# Fitting a minibinder to a Bordetella ASCH domain-containing protein

The starting design is a 63-residue minibinder that lays two helices and their connecting loop against an ASCH domain-containing protein from Bordetella.

Target sequence: MFASASIQAIKAGKQRQTRRIVKPQPPPAATLWYCDPAHAERWIAATARPDDATPAQTVSKWLVCPYGKPGDLIDLAHESGQPFGRAILMGVRIQRLQAINEADAAAEGFAAASRLDEFLPETPPQAAFALAWCERYGARAWAANPWVWVLEFRLLNQNGH

Starting binder: SKLEKASTIVVVMKANPDLFSEESLKYFLKKLEEMKEESDDEEAEEIEILIEEVEEIIEEAEQ

Co-folded model of the target and the binder:
């Protein structure tokens, strides 16, 4: 589901990533995620190894990515449910929301974001993304720093190519 | 509102001060001071709280 502004960015080729909150969130001990090598849609949270001698310990149940796995064809729809296109899922990963870097913020459609704002006339891409996140999910949603699915996709033309 | 937008910006700045240059922080501080000058006493008190929070962010970045 996408808001109208995101649809415009996607159709213009300016947005090639989207972030969705992982549900349910893992226990606070989780510091990283592993993908099942046999089932690319399955993920499990774990603790970081404190040293090389200690194996990583899983801390969650296996979680199926609700958006699929790399190579899957996905339908793109407006928040109203109206479809506007199809895409190939190019990549899936899980990150902390605040781990977004400048290149990823650009891929979210904020690369040339001139967010003309009397308070912040030059807004860095990551900050622009964070402010948009708060507009969508509330003022505290950025500080919560949840784990998010990072979905990388490529919009298909109208004949499915 | 302008006050709600400014408050949201401060929340993001407090969570990730590294996203904002010192120049951007000081520009925002100047805009908050201008907004305070144009506000009634109640809004001015709320804006002053935001100003103090931004000043703390700037001071910590300089240390």

Both binder helices gather around the target's Phe119, which sits in a loop, while binder Lys2 and Lys5 form salt bridges with neighbouring Glu118 and Asp117. The first helix continues past target Leu131 and Cys134, and the binder's loop reaches target Gln98, Gln126, Ala127 and Trp142. All structures and binding effects here are computed, not measured, and may be mistaken.

## Around the target's Phe119

The first variant combines Lys2 to Arg, Phe20 to Lys and Tyr27 to Phe, and is predicted to lose affinity. Arg2 keeps the salt bridge, and Phe27 still meets target Phe119 and Pro121. In the binder's loop, however, Lys20 finds no stable partner where Phe20 covered target Leu120 and Ala127, and Asn16 loses its hydrogen bonds to the target. Placing a charge on a nonpolar patch is the likeliest cause, though the swaps are not separated here.

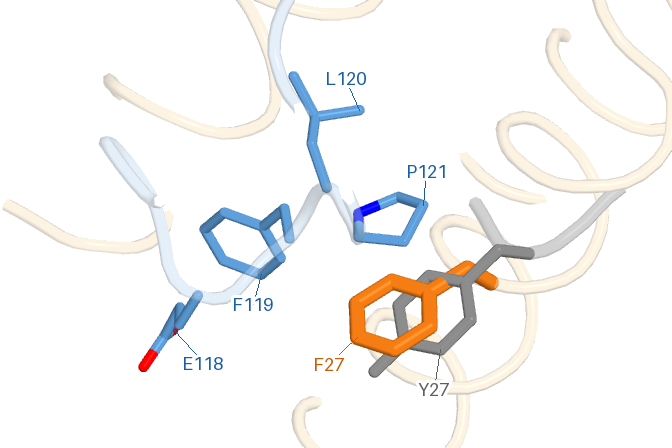
Tyr27 to Phe beside target Phe119 and Pro121, with the old side chain gray, the new one orange and target residues blue. Dashes in these pictures mark polar contacts in a single prediction; the text goes by what most predictions agree on, which may be fewer bonds.

Tyr27 to Asp, compared with the running best, still the starting design, gives weaker computed binding. This second-helix position gains a salt bridge to target Arg115 but gives up Phe119 and Pro121, and binder Lys5 and Ile9 also leave Phe119. The new charge pair apparently cannot replace the ring.

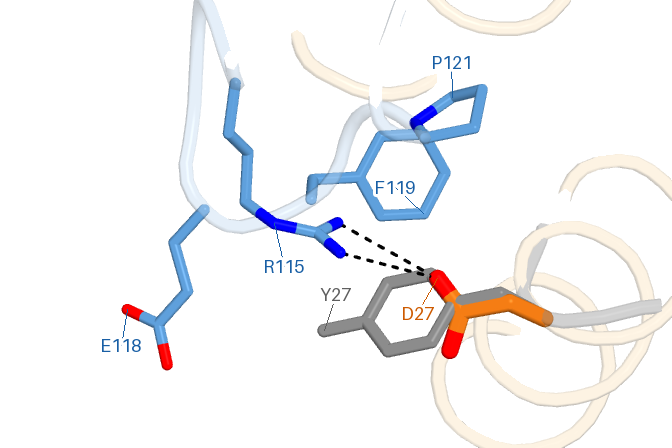
Tyr27 to Asp near target Arg115, Phe119 and Pro121.

After Met35 to Phe, the binder is expected to match the running best in affinity. Either side chain reaches target Phe119 from the second helix, so a ring seems to add little over flexible methionine. The starting design stays.

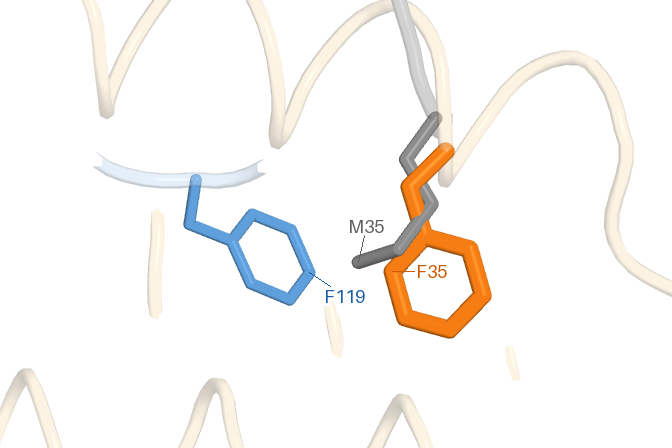
Met35 to Phe beside target Phe119.

## The binder's connecting loop

The Leu19 to Trp variant is predicted to bind far better. Leucine touches target Gln126 and Ala127; tryptophan keeps both and extends to Ile100 and Trp142. Its broad indole ring plausibly covers nonpolar surface beyond leucine's reach, outweighing losses such as the hydrogen bond from binder Asn16 to target Gln98. This variant becomes the running best.

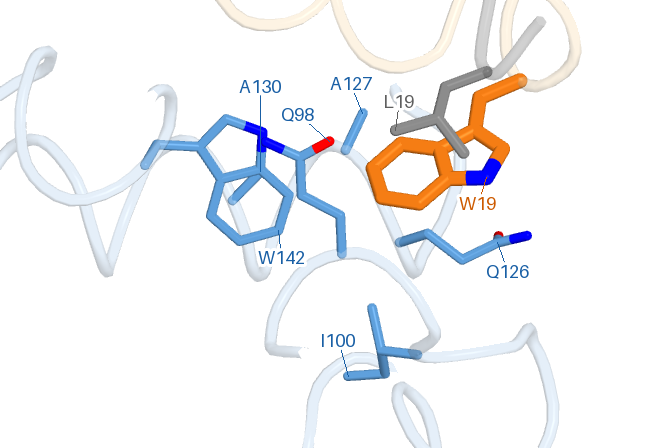
Leu19 to Trp among target Ile100, Gln126, Ala127 and Trp142.

If Trp19 is then swapped to Thr, modelled binding becomes far worse. Threonine touches target Pro124 and hydrogen-bonds to Gln126, but lets go of Ile100, Ala127 and Trp142. A small polar group seems a poor substitute for that buried surface, and Trp19 stays.

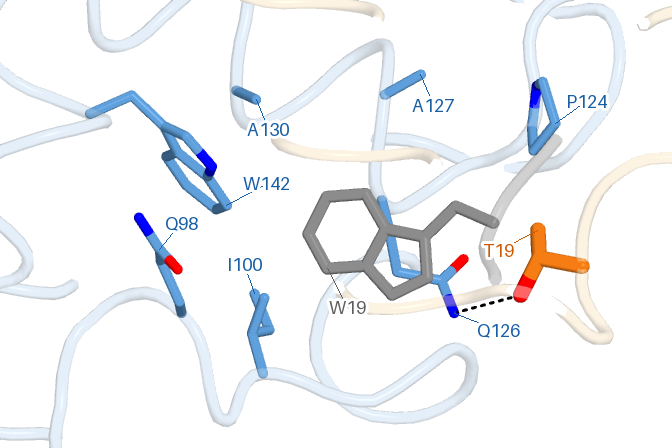
Trp19 to Thr near target Ile100, Pro124, Gln126 and Trp142.

## Along the two helices

When Tyr27 to Phe is applied alone, predicted binding holds about steady. Both rings rest against target Phe119, Leu120 and Pro121, suggesting that the hydroxyl is dispensable. This also supports Lys20 as the main suspect in the first variant.

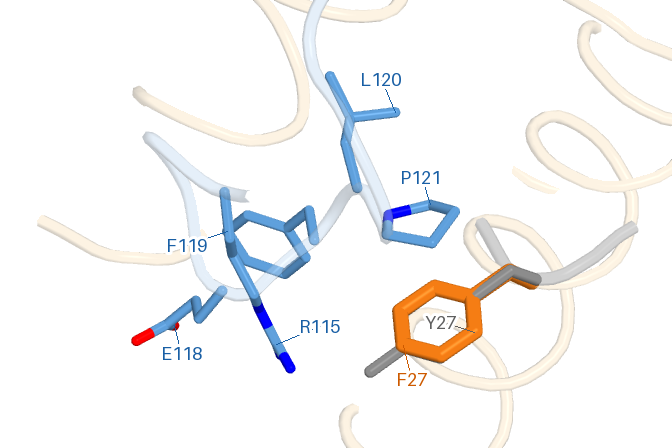
Tyr27 to Phe against target Phe119, Leu120 and Pro121.

A variant with Lys2 to Arg, Val11 to Thr and Tyr27 to Phe, modelled against the target, shows about the same affinity. Arg2 keeps the bridge to target Glu118 but leaves Phe119, and Phe27 leaves target Leu120. Thr11, similar in shape to valine, still meets target Ala139. These conservative swaps are not carried forward.

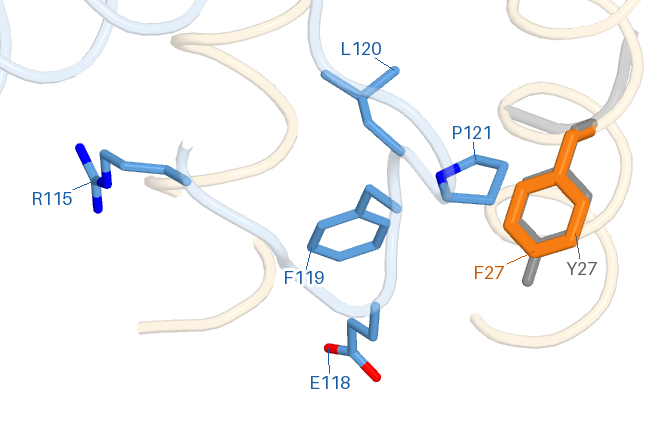
Tyr27 to Phe with target Glu118, Phe119, Leu120 and Pro121.

Val11 to Glu, set against the running best, is computed to bind worse. Valine sits against target Ala139, whereas glutamate only grazes Trp142 and Ala143. This first-helix position probably suffers from trading a nonpolar contact for a charge with no partner.

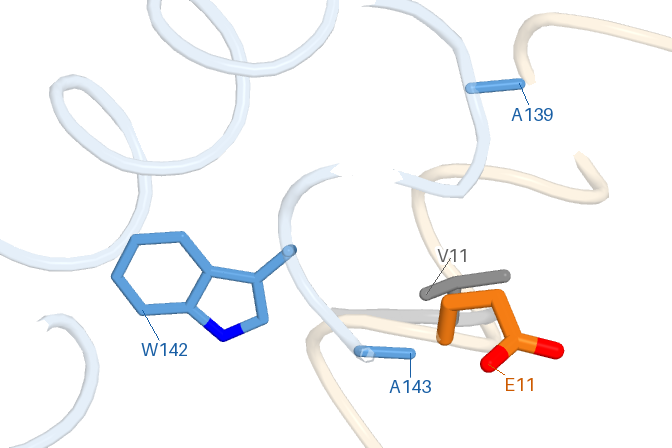
Val11 to Glu near target Ala139, Trp142 and Ala143.

## Near the target's Gln98 and Trp142

After Asn16 to Thr, Trp19 to Phe and Met35 to Phe, expected affinity is level with the running best. Thr16 preserves the hydrogen bond to target Trp142 and touches Gln98, Phe19 reaches the same partners as tryptophan, and Phe35 only brushes target Phe119. The smaller ring at position 19 appears adequate in this combination, which is not adopted.

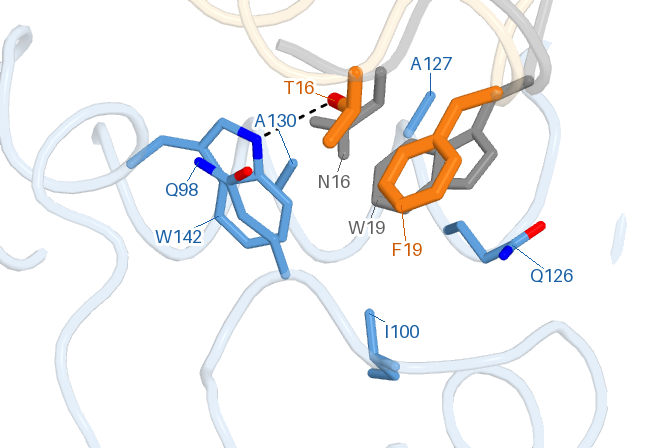
Trp19 to Phe and Asn16 to Thr near target Gln98, Ile100 and Trp142.

The Ala15 to Asn variant is predicted to bind about equally well. At the end of the first helix, alanine scarcely reaches target Gln98. Asparagine settles against it, and binder Asn16 regains its hydrogen bond there. Polar contacts may only repay the cost of displacing water, and the running best keeps alanine.

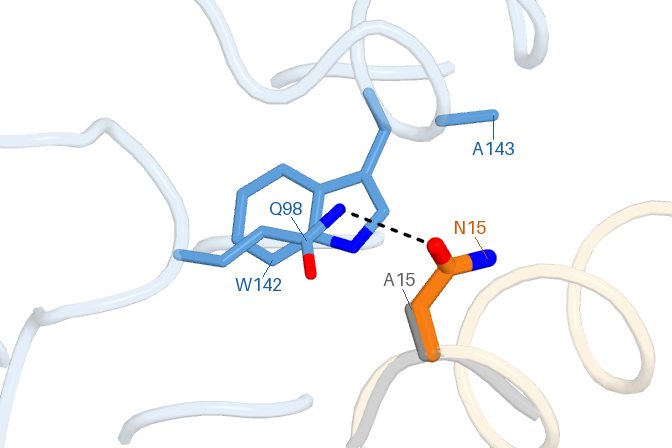
Ala15 to Asn beside target Gln98, Trp142 and Ala143.

If Thr8 to Phe, Val11 to Met and Met13 to Leu are made together, the binder is expected to bind worse. Phe8 adds target Glu135 and Ala139 to the existing Cys134 contact, Met11 adds target Ala143, and Leu13 loses methionine's faint touch on target Leu120. The first helix touches more of the target, so the contacts do not readily explain the loss.

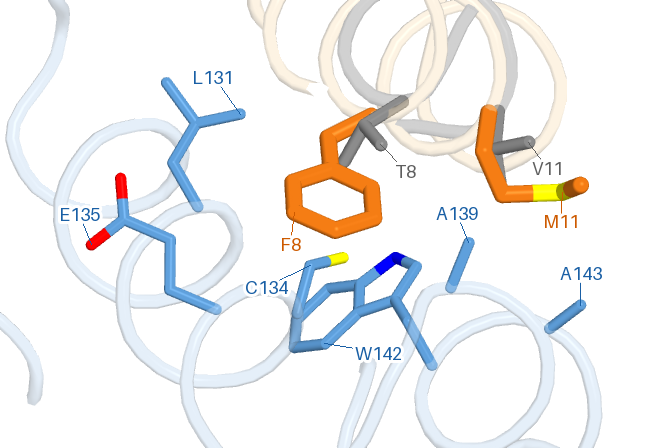
Thr8 to Phe and Val11 to Met near target Cys134, Glu135, Ala139 and Ala143.

When Trp19 to Phe is applied alone, computed binding is essentially unchanged. Phenylalanine holds target Gln126, Ala127 and Trp142 but misses Ile100. Since leucine and threonine both miss Trp142, an aromatic ring reaching that residue may be what matters most. Trp19 remains in the running best.

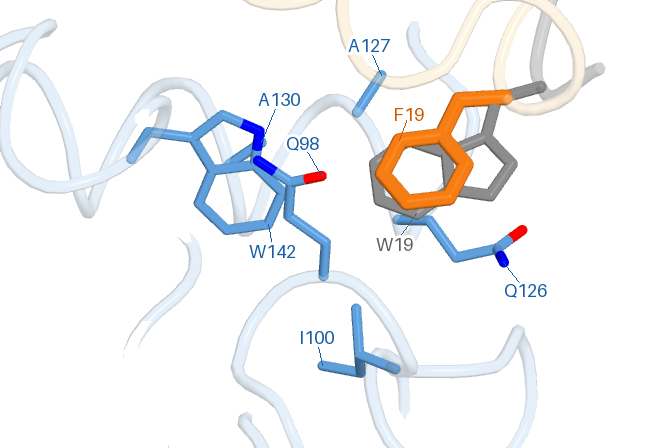
Trp19 to Phe among target Ile100, Gln126, Ala127 and Trp142.

## The first helix and adjoining loop

The variant with Lys2 to Arg, Thr8 to Asn and Ala15 to Asn shows a predicted gain in affinity. Arg2 keeps lysine's salt bridge to target Glu118 and contact with Phe119, and also lies against the glutamate. Asn8 meets target Cys134 as threonine did, Asn15 now hydrogen-bonds to target Gln98, and binder Val12 regains target Leu131.

Asn15 alone made no clear difference, Arg2 has appeared only in combinations, and Asn8 is never tested alone, so no single swap earns the credit. All three enter the running best.

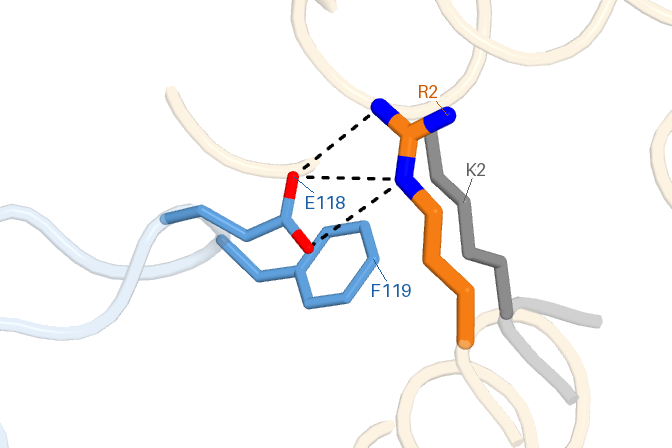
Lys2 to Arg beside target Glu118 and Phe119.

Against this new running best, Asn15 to Asp, Asn16 to Thr and Phe20 to Ile give weaker modelled binding. Asp15 keeps the hydrogen bond to target Gln98, and Ile20 still covers target Leu120 and Ala127, but Thr16 loses asparagine's bonds to Gln98 and Trp142. Binder Lys5 also loses its bridge to target Asp117. Thr16 was tolerated in different company, so the fault may lie in the combination.

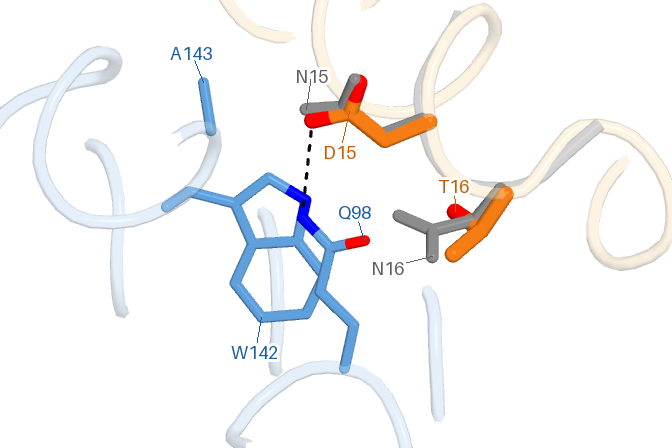
Asn15 to Asp and Asn16 to Thr near target Gln98 and Trp142.

After Trp19 to Thr in this background, the binder is expected to lose affinity. Threonine touches target Pro124 and Ala127 but gives up Ile100, Gln126 and Trp142. The revised first helix apparently does not remove the need for a ring here.

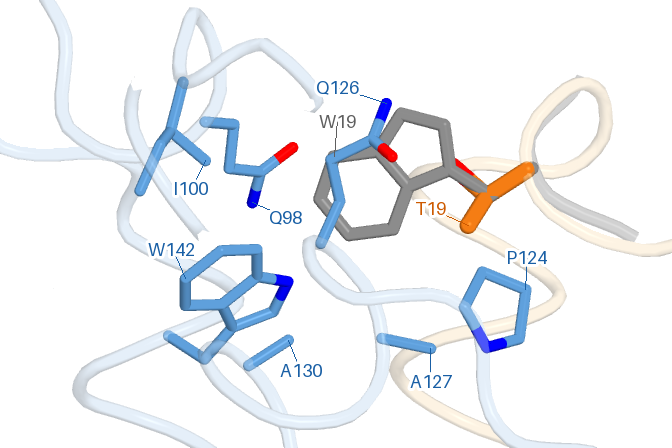
Trp19 to Thr with target Ile100, Pro124, Ala127 and Trp142.

## The target's loop from Asp117 to Pro121

The variant with Ile9 to Leu, Tyr27 to Phe and Lys31 to Arg is predicted to bind about as well as the running best. Leu9 adds target Leu120, Phe27 keeps tyrosine's partners, and Arg31 gains a salt bridge to target Glu118 and a hydrogen bond to its backbone. That glutamate already pairs with binder Arg2, which may limit the benefit. The swaps are not kept.

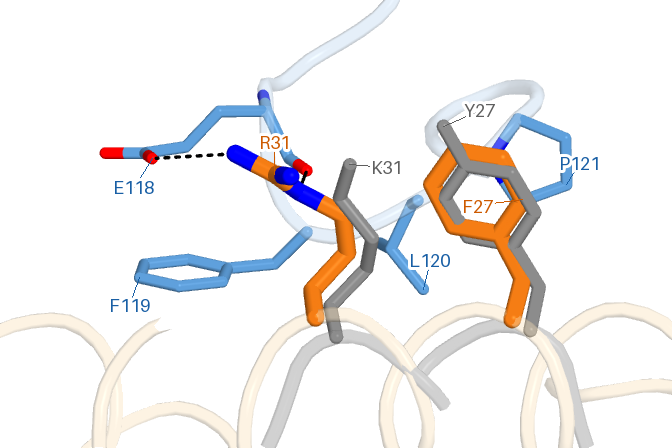
Tyr27 to Phe and Lys31 to Arg near target Glu118, Phe119 and Pro121.

If Lys5 to Arg, Trp19 to Phe and Phe28 to His are made, computed binding weakens. Arg5 bridges target Asp117 and Glu135 but leaves Phe119, Phe19 misses target Ile100, and His28 only skims Phe119, where phenylalanine sat firmly. Binder Arg2 also loses its salt bridge. Because Phe19 was tolerated alone, loosening around target Phe119 is the more plausible cause.

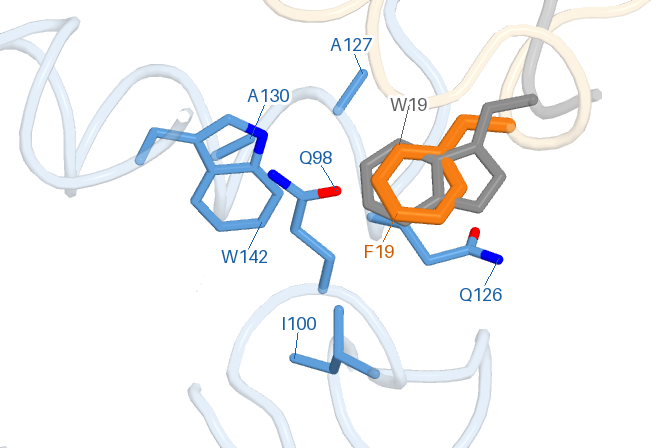
Trp19 to Phe near target Ile100, Gln126, Ala127 and Trp142.

## The whole interface

The overall best design carries Lys2 to Arg, Thr8 to Asn, Ala15 to Asn and Leu19 to Trp. It is predicted to bind far better than the start, with a confidently modelled interface.

Final binder: SRLEKASNIVVVMKNNPDWFSEESLKYFLKKLEEMKEESDDEEAEEIEILIEEVEEIIEEAEQ

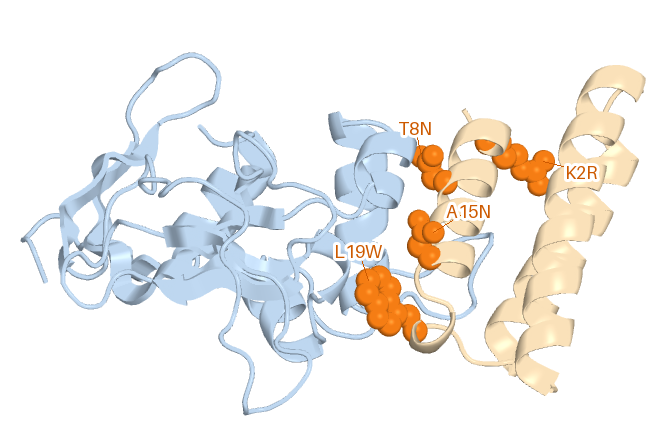
The final complex, with the target pale blue, the binder pale orange and side chains that differ from the start as orange spheres.

The predictions favor a binder that covers two largely nonpolar patches. One calls for an aromatic ring, Trp or Phe, at binder position 19, against target Gln126, Ala127 and Trp142. The other, target Phe119 to Pro121, suits Tyr or Phe at binder position 27 and Ile or Leu at 9, with Phe probably best retained at 20 and 28.

Around these patches, the favored binder pairs Arg2 and Lys5 with target Glu118 and Asp117, rests Asn8 against Cys134, and uses Asn15 and Asn16 for hydrogen bonds around Gln98 and Trp142. The predictions argue against Thr at binder position 19, acidic residues at 11 or 27, and probably a charge at 20. Extra salt bridges or hydrogen bonds do not appear to repay the loss of aromatic packing.